# Side-chain swaps in a nanobody against tRNA pseudouridine synthase A

Target, tRNA pseudouridine synthase A from Gemmatimonadota: MAERTLQLVLHYDGSAFAGWQVQPGQRTVQGELERVLGGLCAAPVRVTGAGRTDAGVHARGQAAGITVPAHWTAEKMRRVLNDKLGGDVWVAAAFEMQPQFHARFSATGRRYSYTVGLDAGAASPFRRRWELPWDRDLDRELLAWCAERLMGRHAFYGFAVRGTAPETDDHVCEVRLARWRAVTHDDVRQLVFDVAANRFLHHMVRFLVGTMLAVASGARPKEDFPALLTAAANDEVAPPAPPAGLCLEQVDYPPDLYLEPPTV

Starting nanobody (both chains numbered sequentially): EVQLVESGGGQVETGGSLRLSCQASGSTSSIFQMAWFRQRPGKEREFVATINLIDDSITYGSSVKGRFTISRDNAKSTVYLQMNSLKPEDTAVYYCYAMTRTSRSWGQGTQVTVSS

All structures and binding effects here were computed, and none has been checked by experiment.

## 1. Binder positions 50 and 101

The first mutant changed threonine 50 to asparagine and arginine 101 to alanine. Thr50, in CDR2, lay against the target's Pro255; Arg101, in CDR3, paired with its Glu249 but sat near its Arg60 and Arg111.

The pair was predicted to improve binding and became the working design. Asn50 kept the proline contact, while Ala101 only grazed the target. Relieving charge repulsion may have outweighed the lost salt bridge, though neither swap was tested alone.

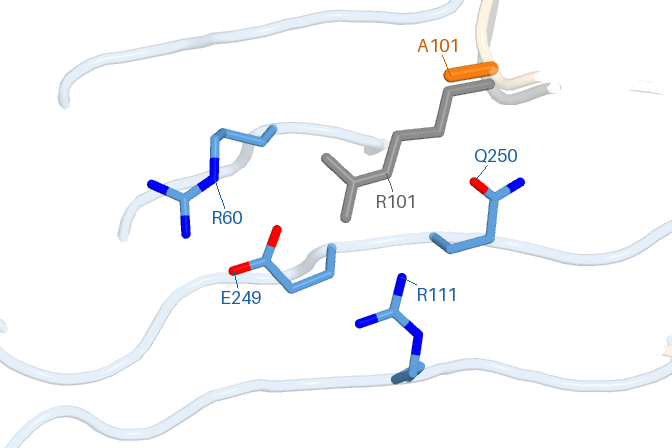
Arginine 101 to alanine (old side chain gray, new orange), with target residues Arg60, Arg111, Glu249 and Gln250 in blue. Each close-up shows one of several predicted models, with close polar atoms joined by dashes; the text counts only contacts that most of the models share.

## 2. Binder positions 32, 55 and 104

This mutant combined phenylalanine 32 to serine, aspartate 55 to glutamate and arginine 104 to tryptophan. On the target, Phe32 (CDR1) touched Gln250 and Asp55 (CDR2) touched Arg176. Arg104 (CDR3) rested on Phe95 and Tyr258, hydrogen-bonded to the Leu259 backbone and formed a salt bridge with Glu260.

The modelled interaction got much weaker, with no reliable binding geometry. Losing Arg104's contacts was one plausible cause.

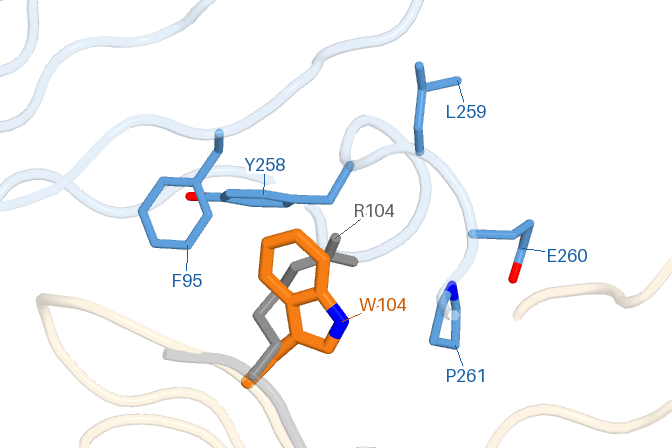
Arginine 104 to tryptophan, near target Phe95, Tyr258, Leu259 and Glu260.

## 3. Binder position 32

Next came phenylalanine 32 to threonine, replacing the ring that met the target's Gln250.

Predicted binding was essentially unchanged, and the swap was not kept. Thr32 touched and hydrogen-bonded to Gln250, but the binder's Met99 lost contact with the target's Phe95, perhaps offsetting the gain.

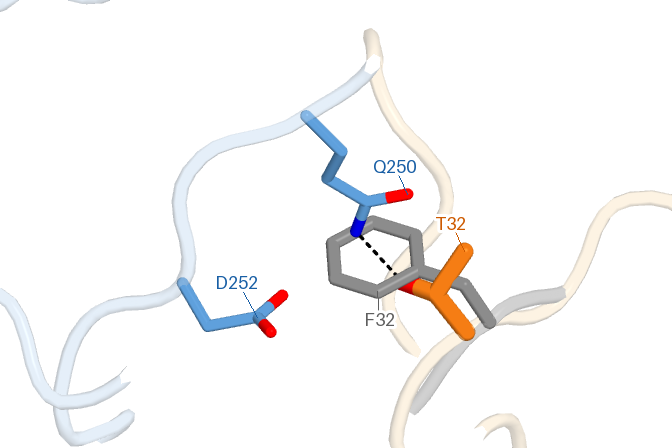
Phenylalanine 32 to threonine, beside target Gln250 and Asp252.

## 4. Binder positions 103 and 104

Serine 103 to asparagine accompanied arginine 104 to serine in CDR3. Ser103 only brushed the target's Phe95, whereas Arg104 spanned its Phe95, Tyr258 and Glu260.

These swaps were predicted to impair binding severely, and the nanobody could not be placed with confidence. Serine lacks arginine's reach and charge, a likely problem, although Asn103 may have contributed.

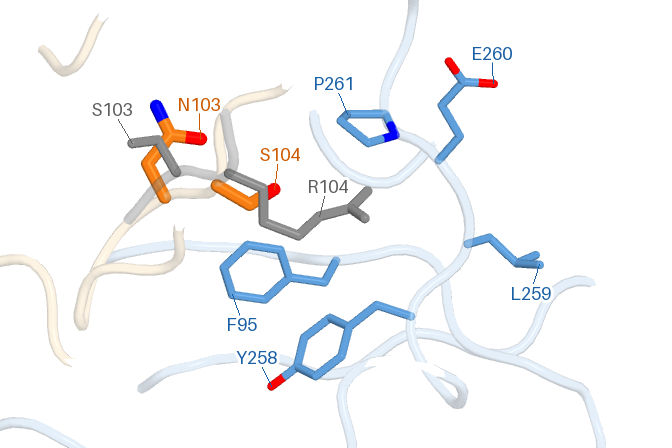
Arginine 104 to serine and serine 103 to asparagine, with target Phe95, Tyr258 and Glu260.

## 5. Binder positions 57 and 101

The swaps were serine 57 to isoleucine and alanine 101 to histidine. Ser57, in CDR2, skimmed the target's Arg176; Ala101 lightly met its Val9, Ala93, Phe95 and Gln250.

Modelled binding weakened sharply, leaving no trustworthy complex. Histidine may have crowded the site, but its effect could not be separated from isoleucine's.

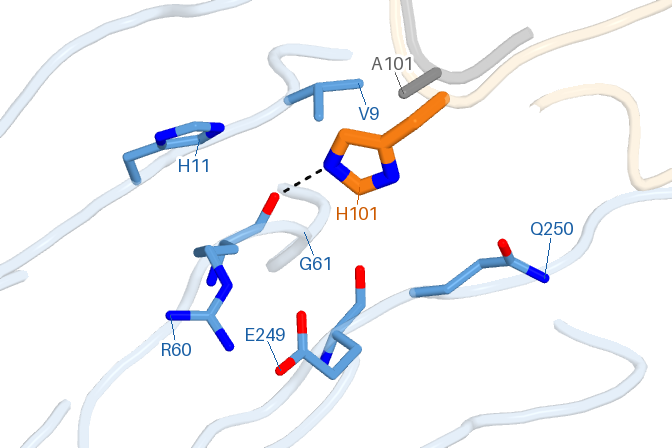
Alanine 101 to histidine, among target Val9, Arg60, Glu249 and Gln250.

## 6. Binder positions 54 and 104

This mutant paired isoleucine 54 to glutamine with arginine 104 to threonine. Ile54, in CDR2, sat at the fringe of the target's Arg111 and Leu177, while Arg104 held the salt bridge to its Glu260.

The predicted interaction got far weaker, and its geometry was uncertain. As in mutants 2 and 4, removing Arg104 was a suspect, though again not the only change.

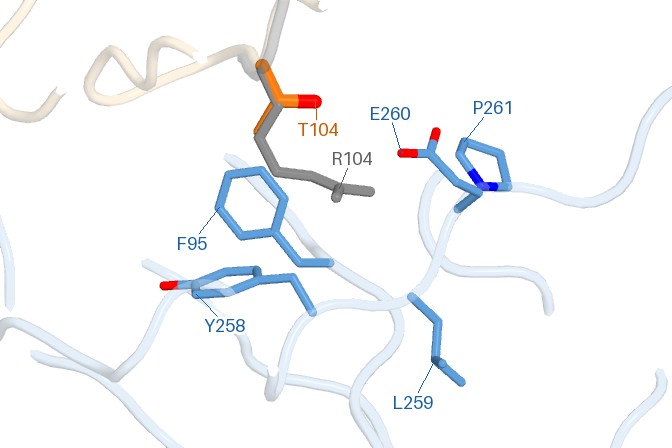
Arginine 104 to threonine, overlaid on the working design's pose, with target Phe95, Tyr258 and Glu260.

## 7. Binder position 32

Phenylalanine 32 to arginine again replaced the ring against the target's Gln250.

The modelled interaction got stronger, making this the working design. Arg32 lay against Gln250 and hydrogen-bonded to it, despite approaching the target's Arg111; the binder's Met99 left target Phe95. Threonine had made the same bond without benefit, so the contacts did not fully explain the gain.

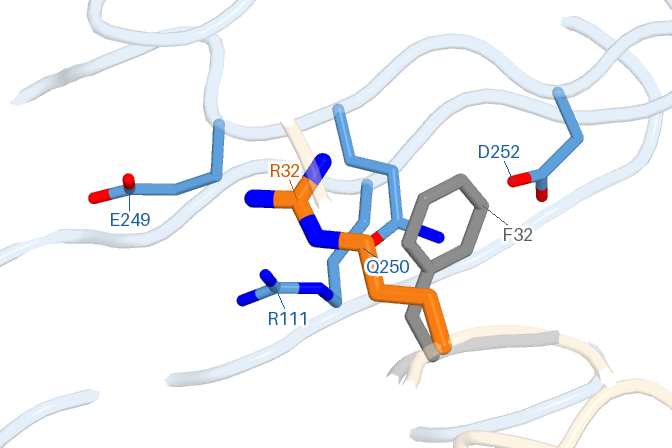
Phenylalanine 32 to arginine, with target Arg111, Glu249, Gln250 and Asp252.

## 8. Binder position 99

Methionine 99 to glutamine altered a CDR3 residue resting on the target's Tyr258.

Predicted binding stayed about level, so Met99 remained. Gln99 kept the contact and added a hydrogen bond to Tyr258, and the binder's Gln33 bonded to the target's Tyr253 backbone. These bonds may only have repaid the cost of taking polar groups out of water.

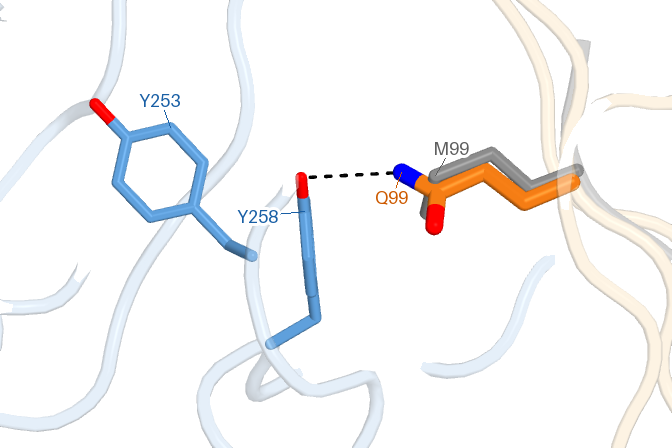
Methionine 99 to glutamine, beside target Tyr253 and Tyr258.

## 9. Binder positions 99 and 103

Methionine 99 to tyrosine was combined with serine 103 to aspartate. Met99 leaned on the target's Tyr258, and Ser103 grazed its Phe95.

The combination was predicted to impair binding greatly and gave no dependable model of the complex. Either a bulky ring at 99 or a charge beside hydrophobic Phe95 could have been responsible.

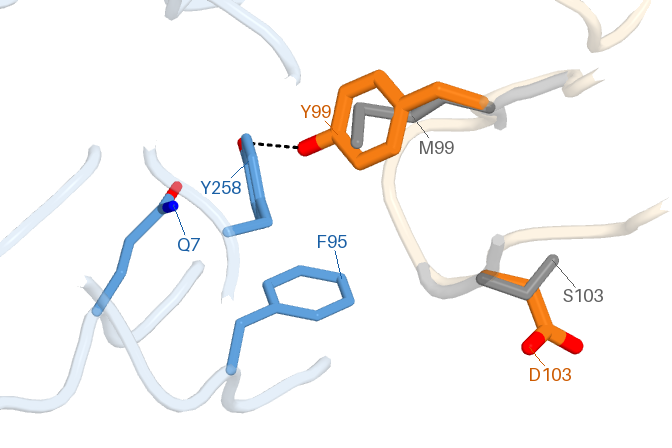
Methionine 99 to tyrosine and serine 103 to aspartate, with target Gln7, Phe95 and Tyr258.

## 10. Binder positions 32, 50 and 101

This mutant carried arginine 32 to tyrosine, asparagine 50 to threonine and alanine 101 to serine. On the target, Arg32 bonded to Gln250, Asn50 touched Pro255, and Ala101 brushed Val9 and Phe95.

The modelled interaction got weaker. Tyr32 kept the hydrogen bond and also reached the target's Asp252, Thr50 still met Pro255, and Ser101 made only light contact. Nothing there clearly accounted for the decline.

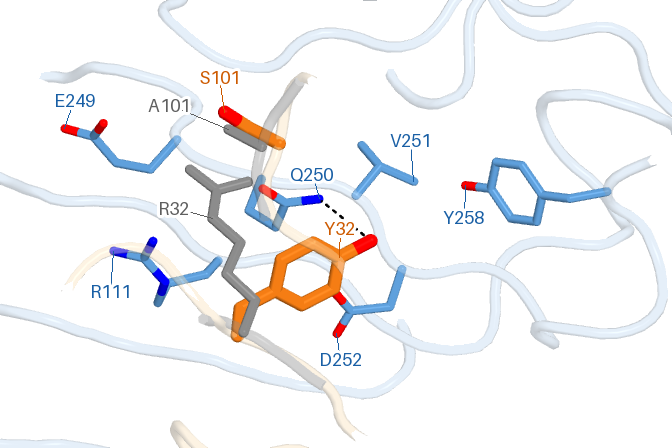
Arginine 32 to tyrosine and alanine 101 to serine, with target Arg111, Gln250 and Asp252.

## 11. Binder positions 32 and 99

Arginine 32 to leucine and methionine 99 to valine replaced the side chains meeting the target's Gln250 and Tyr258, respectively.

Predicted binding fell steeply, and no convincing arrangement emerged. Short, branched valine may have failed to reach Tyr258, but leucine could also have been at fault.

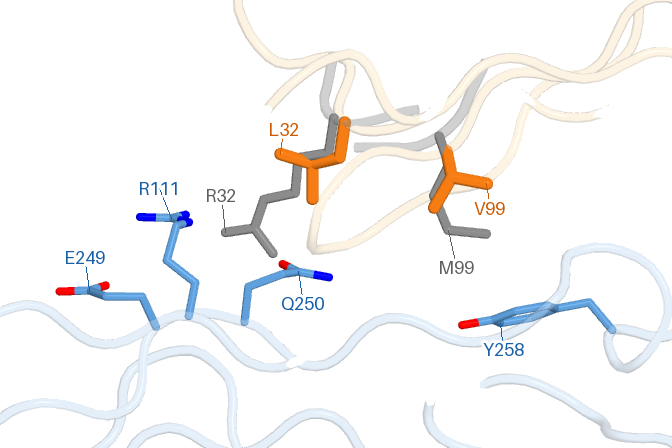
Arginine 32 to leucine and methionine 99 to valine, near target Gln250 and Tyr258.

## 12. Binder position 32

Arginine 32 to tyrosine was now made alone, at the residue bonded to the target's Gln250.

The swap was predicted to impair binding. Tyr32 again bonded to Gln250 and touched the target's Asp252, so it could by itself explain mutant 10's decline. Arginine's flexibility or charge may have suited this polar patch better.

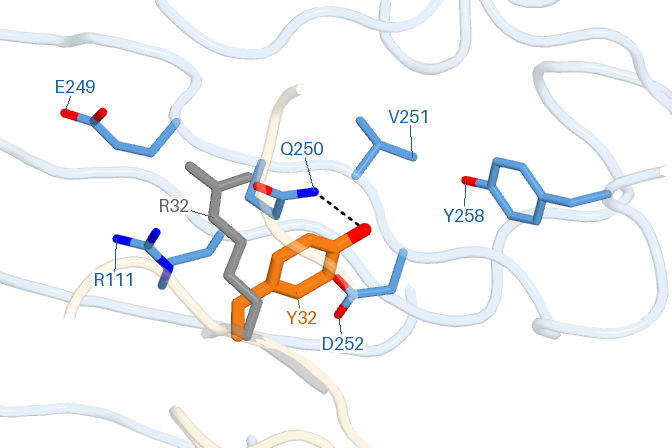
Arginine 32 to tyrosine, beside target Arg111, Gln250 and Asp252.

## 13. Binder position 57

Serine 57 to phenylalanine enlarged a residue that scarcely reached the target's Arg176.

This was predicted to improve binding, and Phe57 joined the working design. Its ring settled against Arg176, probably helping because aromatic faces pair well with arginine's flat, charged tip.

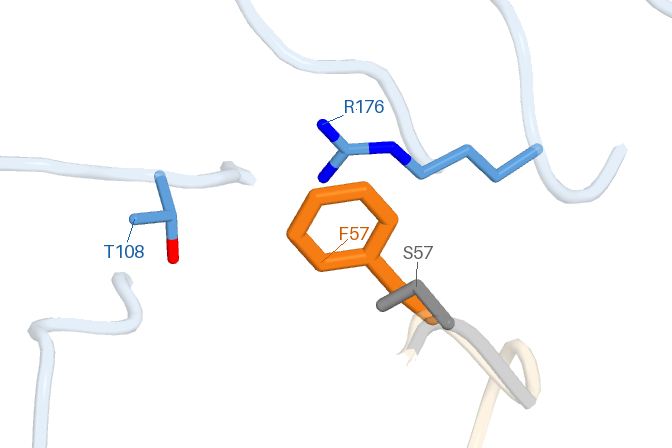
Serine 57 to phenylalanine, with target Thr108 and Arg176.

## 14. Binder position 104

Arginine 104 to tryptophan was tried alone. Arg104 lay across the target's Phe95 and Tyr258 and paired with its Glu260.

The modelled interaction became much weaker. Trp104 touched the target's Phe95, Glu260 and Pro261, and the binder's Phe57 reached target Thr108, but the salt bridge and Tyr258 contact were gone. Bulk apparently could not replace them, consistent with every earlier mutant lacking Arg104.

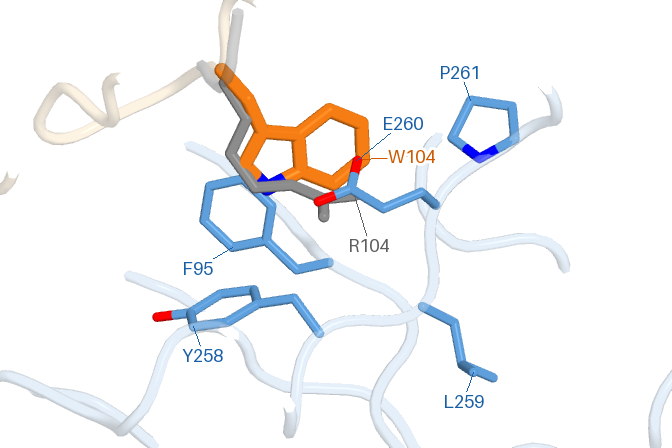
Arginine 104 to tryptophan, among target Phe95, Tyr258, Glu260 and Pro261.

## 15. Binder positions 32, 97 and 99

The swaps were arginine 32 to phenylalanine, tyrosine 97 to leucine and methionine 99 to glutamine. On the target, Arg32 touched Gln250 near Arg111, Tyr97 (CDR3) pressed on Pro255, and Met99 met Tyr258.

Together they strengthened the modelled interaction and were carried forward. Phe32 covered the target's Gln250 and Asp252 without repelling its Arg111, and Gln99 hydrogen-bonded to its Tyr258. Leu97 only grazed Pro255, but the binder's Ala35 now touched that proline and Arg104 bonded to its backbone. The smaller leucine may have allowed a closer fit, though no single swap could be credited.

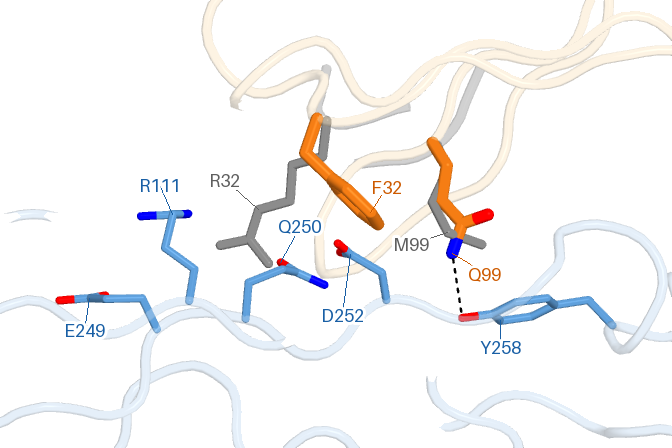
Arginine 32 to phenylalanine and methionine 99 to glutamine, with target Gln250, Asp252 and Tyr258.

## 16. Binder position 55

Aspartate 55 to tryptophan replaced a residue touching the target's Arg176 and close to its like-charged Asp252.

The swap was predicted to impair binding heavily and was dropped. Trp55 contacted the target's Arg176, Ala196 and Asp252. Aspartate's small size or negative charge beside Arg176 probably mattered more than the added surface.

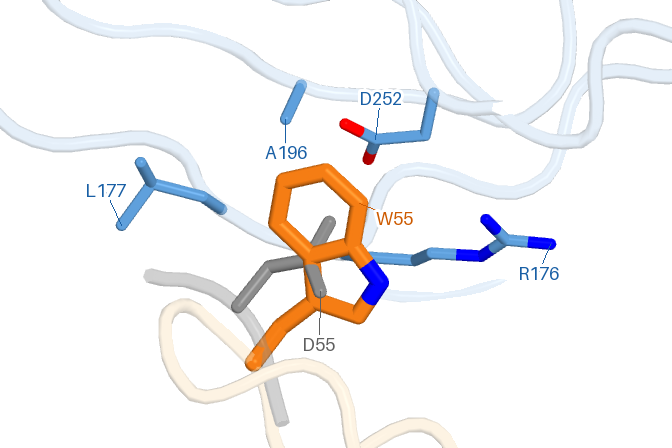
Aspartate 55 to tryptophan, among target Arg176, Leu177, Ala196 and Asp252.

## What this target wants from a binder

The best design was mutant 15: EVQLVESGGGQVETGGSLRLSCQASGSTSSIFQMAWFRQRPGKEREFVANINLIDDFITYGSSVKGRFTISRDNAKSTVYLQMNSLKPEDTAVYYCLAQTATSRSWGQGTQVTVSS

It differed from the start by Asn50, Phe57, Leu97, Gln99 and Ala101, and was predicted to bind far better, with a confidently modelled interface.

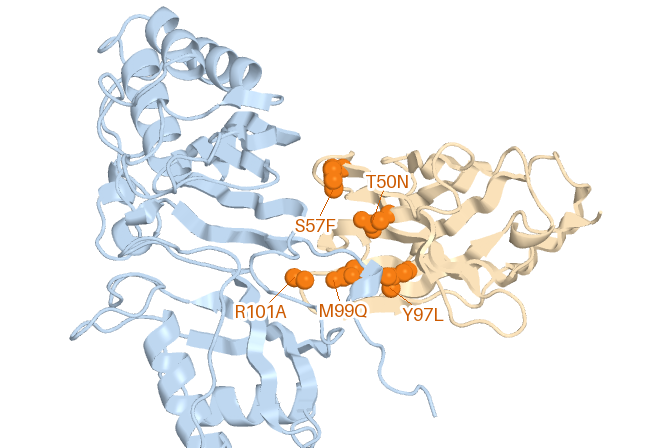
The final complex, with the target pale blue, the binder pale orange and changed side chains as orange spheres.

The predictions favor arginine at binder position 104, lying over the target's Phe95 and Tyr258 and pairing with its Glu260. They also favor Asp55 and an aromatic ring at 57 against the target's Arg176. Binder position 32 suited arginine or, in the final combination, phenylalanine against target Gln250. Position 99 accepted unbranched methionine or glutamine against target Tyr258, and a small residue seemed preferable at 101.

The binder's Phe37 and Phe47 covered the target's Pro255 and Asp256, with Ala35 and Asn50 also on the proline. Binder Asn52, Thr102 and Trp106 met target Asp252, Ala92 and Ala93, and Glu260, respectively. Of these supporting positions, only 50 was varied.

The predictions argue against replacing Arg104, putting tryptophan at 55 or exchanging Arg32 for tyrosine. Extra hydrogen bonds or bulk alone did not reliably improve modelled binding.